Tuning an antibody against the HTH OST-type domain of bovine MARF1

A histidine, with a ring that can both stack against aromatic side chains and form hydrogen bonds, sits in a loop beside a patch of strands on the target. That target is the HTH OST-type domain of meiosis regulator and mRNA stability factor 1 from Bos taurus, and the binder is an antibody Fv.

Target sequence: SLYLFAKNVRSLLHTYHYQQLFLHEFSMAYSKYVGETLQPKTYGFSSVEELLGAIPQVVWIKGHGHKRIVVLKND

Starting design: VH: QVQLVQSGAEVKKPGASVKVSCKAFGYTFTSSEMHWVRQAPGQGLEWVGWIYPGDGDTNYAQKFQGRVTMTRDTSISTAYMELSRLRSDDTAVYYCARDSVDRKVIFALDYWGQGTMVTVSS VL: DIQMTQSPSSVSASVGDRVTIACRASQSVLNFLNWYQQRPGKAPQLLIYAASSLQSGVPSRFSGSGSGTDFTLTINSLQPEDFATYYCQQNLIDPNTFGGGTKLEIK

This is the structural model for those sequences.
């Protein structure tokens, strides 16, 4: 399940010119891309940020507050 | 109108410490990072570090690690940078600069303080 | 640390000229690249953020381009008030780093 999430996140971020997305926009962008509402609790996490922190091989989060962004790691 | 107002010039001897203040006006102080950048006379800009006033988290450039401490007082919207064990090559203008609060601007130092000259001489 | 190399270190140009300033990062910074103008005796002022976005209030003769490692600031139709030093800055990875600056002198 987390493996599939990580795969979907990688695929989603590749659709962005700079492979990055504001954290506050992430849930909607992912849900729209996948076709179902992202629910971090399904993966055992209380927030989108904690869920993304569980896939550090794929993404990292830069910044603070509403200025946080999700950045794809290079492979 | 956003404004960052810094404390006045300081003259220090080697080995001393200096604490520079930066008072923020016109925006929510806790909503964005406050950066410190210095500029030695005739030289370029050098990043010192940032503090996030919302929770007090900090990150410092490695060359200053162990000598710099950034703090804030949210009740008076003021950030502080303290640099210890001063040496002559710490002589510089020290600027505070905020990261933009604009939701469309990813990371940019959009407002700067007027600068604080710190002179370290024996 | 990501090193930022600016070229040239200085340039002389006439009013009305087009001037370009280059900035190169030692590794990709995506679009996390800002340009600042510093007039003598003043604090820096933000010109361009996110490589190519013009900060509010900045004249349209300024433009930025590039991504990854290679970036350019262009000033079209140089004006007397553009005499200043220009700095690029990456802010993808701490420590944030600035280029060495480009001093623009008006002939």
């Amino acid at each position: 399940s987390l493996y599939l999430f990580a795969k979907n996140v990688r695929s989603l971020l590749h659709t962005y010119h700079y492979q990055q997305l504001f954290l506050h926009e992430f849930s909607m962008a992912y849900s729209k891309y996948v076709g179902e509402t992202l629910q971090p609790k399904t993966y055992g996490f209380s927030s989108v940020e904690e869920l993304l922190g569980a896939i550090p091989q794929v993404v990292w989060i830069k910044g603070h507050g509403h200025k946080r962004i999700v950045v794809l790691k290079n492979d | 109108q956003v404004q960052l107002v810094q404390s006045g010039a300081e003259v220090k001897k080697p080995g001393a410490s200096v604490k520079v203040s930066c008072k923020a006006f016109g925006y929510t102080f806790t909503s964005s990072e406050m950066h410190w950048v210095r500029q030695a006379p005739g030289q370029g800009l050098e990043w010192v570090g940032w503090i996030y006033p919302g929770d007090g988290d900090t990150n410092y450039a490695q060359k200053f690690q162990g000598r710099v401490t950034m703090t804030r007082d949210t009740s008076i919207s003021t950030a502080y940078m303290e640099l210890s064990r001063l040496r002559s090559d710490d002589t510089a203008v020290y600027y505070c600069a905020r990261d933009s609060v604009d939701r469309k601007v990813i990371f940019a130092l959009d407002y700067w303080g007027q600068g604080t000259m710190v002179t370290v001489s024996s | 640390d990501i090193q930022m190399t600016q070229s040239p270190s200085s340039v002389s140009a006439s009013v009305g000229d087009r001037v370009t300033i280059a900035c190169r990062a030692s590794q990709s910074v995506l679009n996390f690249l800002n340009w600042y103008q510093q007039r003598p005796g003043k604090a820096p002022q933000l010109l361009i953020y996110a490589a190519s976005s013009l900060q509010s209030g900045v004249p349209s003769r300024f433009s930025g381009s590039g991504s990854g490692t290679d970036f350019t600031l262009t000033i079209n139709s140089l004006q007397p008030e553009d005499f200043a030093t220009y700095y690029c800055q990456q802010n993808l990875i701490d420590p944030n780093t600035f280029g060495g600056g480009t001093k623009l002198e008006i002939k």

All structures here are predicted, and every outcome is computed from them rather than measured. Numbering runs sequentially along each chain and follows no antibody scheme. Binder residues carry a VH or VL prefix, and the others belong to the target. Each variant is built on the working design, the best so far, and compared with it.

The first variant makes the change VL N31→M in CDR-L1. The starting design has no reliable placement on the target, so the asparagine has no contacts to describe. The change is predicted to be neutral. With methionine the placement is still uncertain, and the starting design stays.

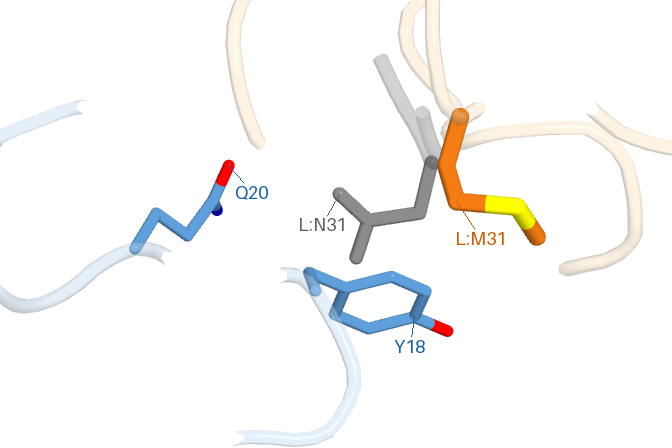
VL N31→M near target Y18 and Q20, with the old side chain in gray, the new one in orange and target residues in blue. The close-ups each come from a single predicted structure, whose polar contacts are dashed; the text counts only contacts that most of the models share.

Next comes VH R103→S + VL N91→M, in CDR-H3 and CDR-L3, again with no earlier contacts to consult. The pair is predicted to be beneficial and becomes the working design. The antibody now settles into a defined pose, with VH S103 grazing F22 and VL M91 forming a backbone hydrogen bond with K62. Removing a long, positive arginine may ease the approach to a site bearing K62 and K67, but neither change can be credited alone.

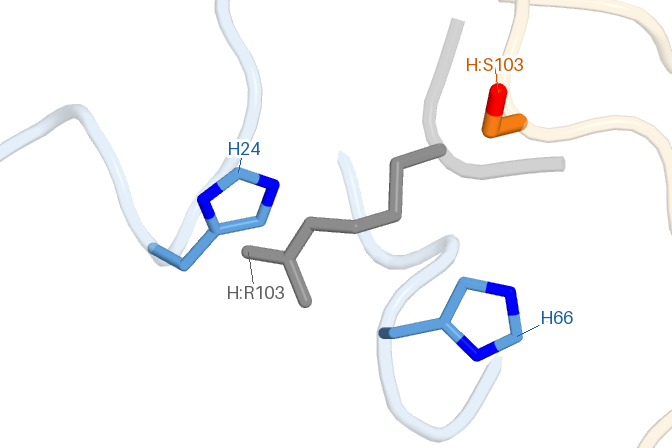
VH R103→S, shown with target H24 and H66.

In CDR-H2, VH Y52→Q replaces a tyrosine that rests against the target's loop histidine, H64. This variant is expected to be a weaker binder and is set aside. It has no dependable pose, which suggests that a flexible amide cannot support the histidine as a flat aromatic ring does.

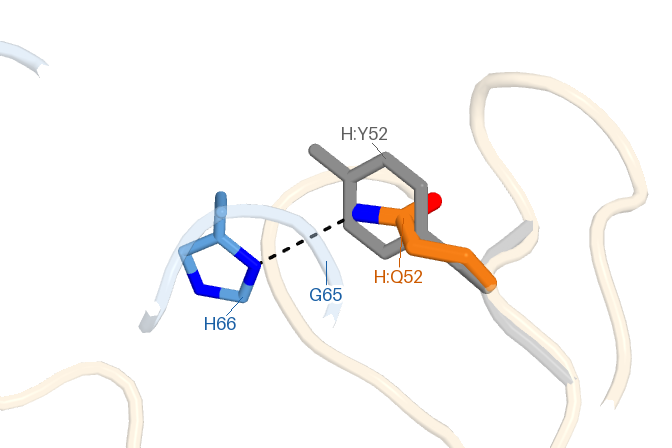
VH Y52→Q near target G65 and H66, with the old binder laid onto the new pose.

VH F107→Q + VL M91→D alters a CDR-H3 phenylalanine lying against K62, G63, K67 and I69, along with the methionine bonded to K62. The result is computed to be neutral, so the working design stands. VH Q107 touches only K62, while VL D91 keeps the backbone bond. The salt bridge from VH D99 to K67 disappears, and VH V105 trades its packing against F22 and I69 for a backbone bond with K67. New contacts of VH I106 with Q20 and VL L30 with N74 may offset the losses.

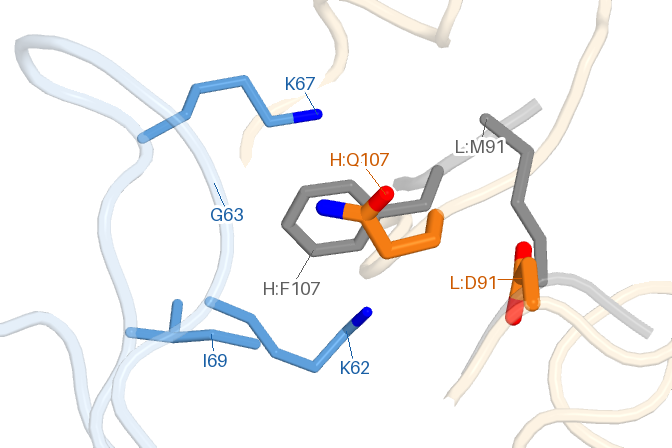
VH F107→Q + VL M91→D among target K62, G63, K67 and I69.

Two aromatic rings are replaced in VH Y52→T + VL F32→T. The tyrosine meets H64, and the CDR-L1 phenylalanine covers Q20, K62 and I69. Together the changes are predicted to diminish binding sharply, and both are dropped. No trustworthy pose remains. Threonine is probably too short to fill the space of a ring, though the loss cannot be divided between the two positions.

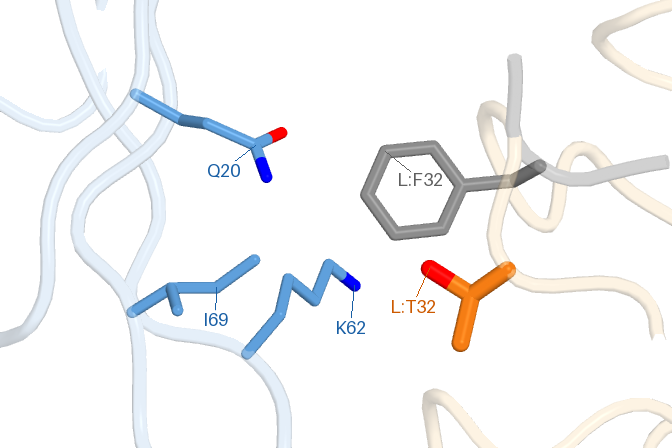
VL F32→T beside target Q20, K62 and I69.

VH V101→L enlarges a CDR-H3 residue that only brushes H66. Predicted binding is about the same, and valine stays. The leucine finds no consistent partner, so this position probably contributes little directly. Nearby, VH V105 leaves F22 and I69 and gains a backbone bond with K67, while VH I106 loses its own bond with that lysine.

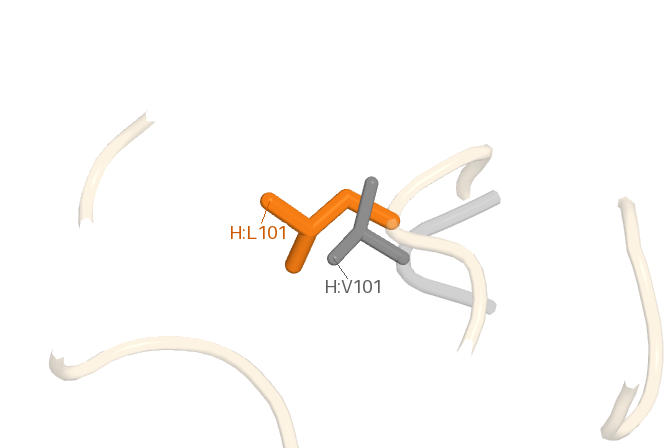
VH V101→L, with no target residue close enough to be drawn.

The CDR-H1 glutamate changed in VH E33→Y both lies against H64 and forms a hydrogen bond with it. This change is computed to be strongly unfavorable and is not kept. The antibody can no longer be placed with confidence. A likely reason is that the bulky tyrosine crowds the histidine and cannot reproduce the geometry of the hydrogen bond.

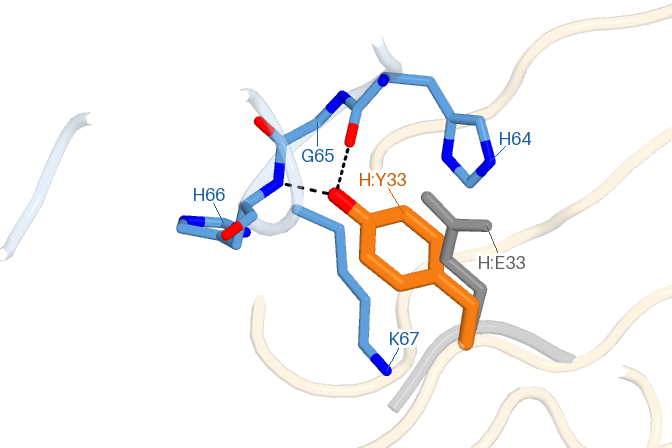
VH E33→Y near target H64, G65, H66 and K67, with the old binder laid onto the new pose.

VH W50→Q + VH Y52→L exchanges two CDR-H2 rings that both press against H64. The combination is predicted to be deleterious, leaving the working design as it is. Again the pose becomes uncertain. Every variant so far that lacks VH Y52 has lost its pose, consistent with H64 preferring aromatic neighbors, although the role of VH W50 is not isolated.

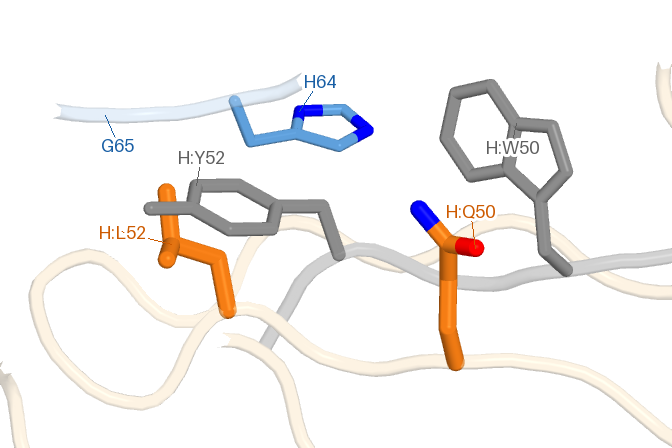
VH W50→Q + VH Y52→L next to target H64 and G65.

In VH E33→N + VH V105→Y, the glutamate bonded to H64 changes along with a CDR-H3 valine that sits on F22 and I69. This variant is expected to bind about as well as the working design and is not adopted. VH N33 keeps a hydrogen bond to H64 without the packing, and VH Y105 extends the valine's contacts to Q20 and L21. Elsewhere VH K104 reaches F22, VL S28 reaches N74 and VL F32 reaches V71. These gains may be cancelled by the loss of the VH D99 salt bridge to K67 and the VL L92 backbone bond with K62.

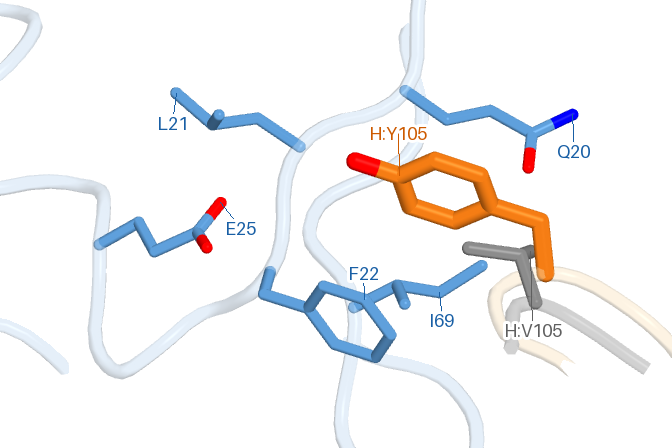
VH V105→Y with target Q20, L21, F22, E25 and I69.

VH V105→I adds a single carbon to that same valine on F22 and I69. It is predicted to boost binding and enters the working design. Isoleucine retains both partners and also reaches Q20 and L21. The modest extension probably fills out this largely nonpolar strand surface without disturbing the polar bonds around it.

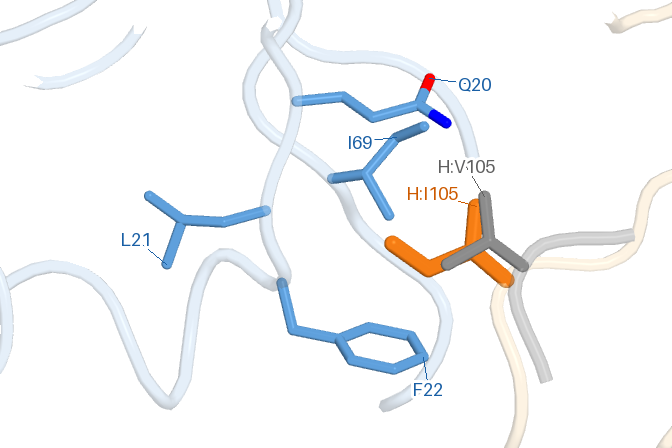
VH V105→I against target Q20, L21, F22 and I69.

Also in CDR-H3, VH S100→D changes a serine that shares a backbone hydrogen bond with K67. A much weaker binder is expected, and serine is retained. The variant has no reliable pose. Although an acid near a lysine looks attractive, a second negative charge directly beside VH D99 may distort the loop.

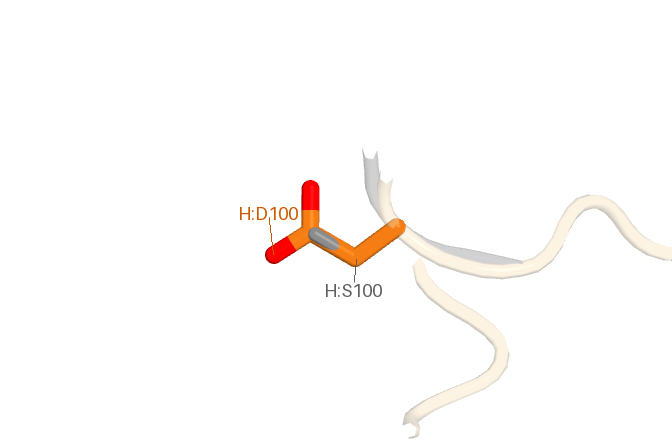
VH S100→D, with the old binder laid onto the new pose and no target residue near enough to be drawn.

VH I105→V + VL L30→F shortens the isoleucine spanning Q20, L21, F22 and I69, and enlarges a CDR-L1 leucine in faint contact with Y18, Q20 and V71. The pair is computed to be unfavorable and is discarded. Valine retreats to F22 and I69, while VL F30 leans on N74. This fits the earlier preference for isoleucine over valine, though the phenylalanine may also play a part.

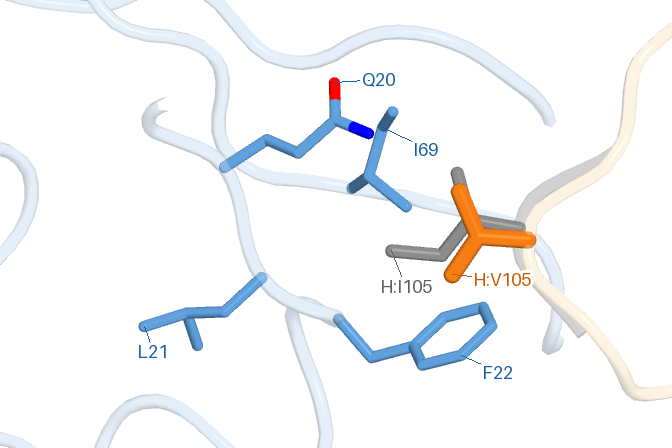
VH I105→V, shown with target Q20, L21, F22 and I69.

VL N31→I revisits the CDR-L1 asparagine, which now rests against Y18. The predicted effect is neutral, so asparagine remains. Isoleucine also meets Y18, but VH I105 loses Q20 and L21, and VL F32 loses K62. The contacts do not explain why these losses carry no evident cost.

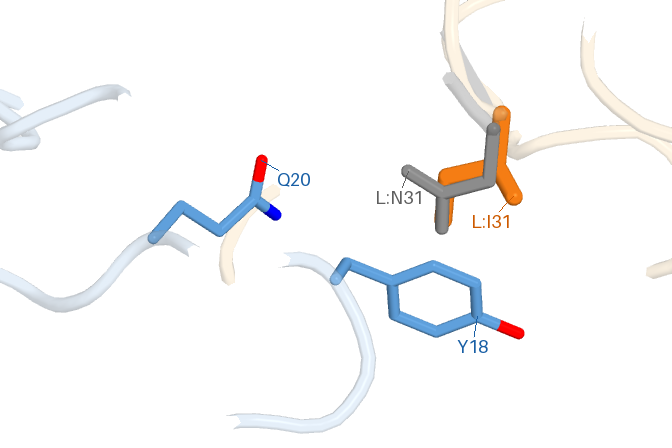
VL N31→I beside target Y18 and Q20.

One position along, VL F32→H replaces the phenylalanine lying over Q20, K62 and I69. This variant is expected to be a stronger binder and becomes the working design. In place of that packing, the histidine makes a hydrogen bond to Q20. A compact polar ring plausibly suits the glutamine's amide better than a purely hydrocarbon ring does.

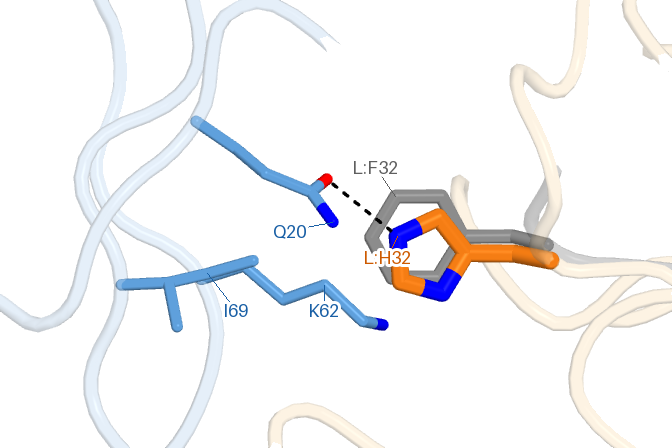
VL F32→H with target Q20, K62 and I69.

The best design overall carries VH R103→S + VH V105→I + VL F32→H + VL N91→M. It is expected to be a far stronger binder than the starting design, although its predicted interface is only moderately confident.

Final design: VH: QVQLVQSGAEVKKPGASVKVSCKAFGYTFTSSEMHWVRQAPGQGLEWVGWIYPGDGDTNYAQKFQGRVTMTRDTSISTAYMELSRLRSDDTAVYYCARDSVDSKIIFALDYWGQGTMVTVSS VL: DIQMTQSPSSVSASVGDRVTIACRASQSVLNHLNWYQQRPGKAPQLLIYAASSLQSGVPSRFSGSGSGTDFTLTINSLQPEDFATYYCQQMLIDPNTFGGGTKLEIK

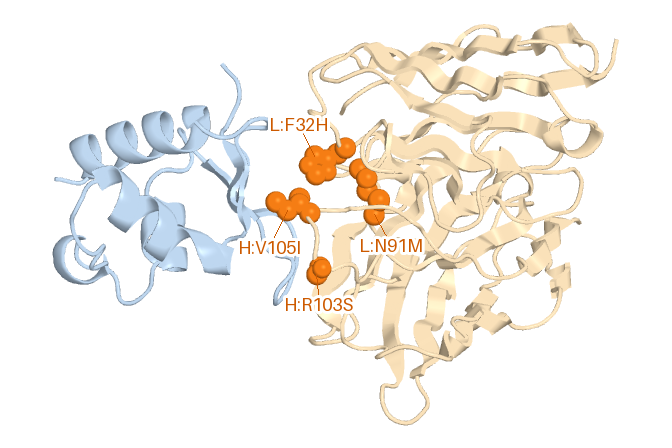
The whole final complex, with the target in pale blue, the binder in pale orange and side chains that differ from the start as orange spheres.

The predictions favor a binder that cradles target H64 between aromatic rings at VH 50 and VH 52, with a modestly sized hydrogen-bonding side chain at VH 33. Target K67 takes a salt bridge from VH D99 and backbone bonds with VH S100 and VH I106, while VH F107 lies across K62, K67 and I69. In CDR-L3, VL M91 and VL L92 form backbone bonds with K62, and VL L92 and VL I93 cover W60. On the strands, the favored choices are isoleucine at VH 105 for the patch around F22 and histidine at VL 32 for Q20. Serine at VH 103 and methionine at VL 91 are supported only as a pair, and VH 101 and VL 31 tolerate the changes tried without predicted gain. The predictions argue against stripping the rings from around H64, placing a bulky ring at VH 33 or adding an acid at VH 100.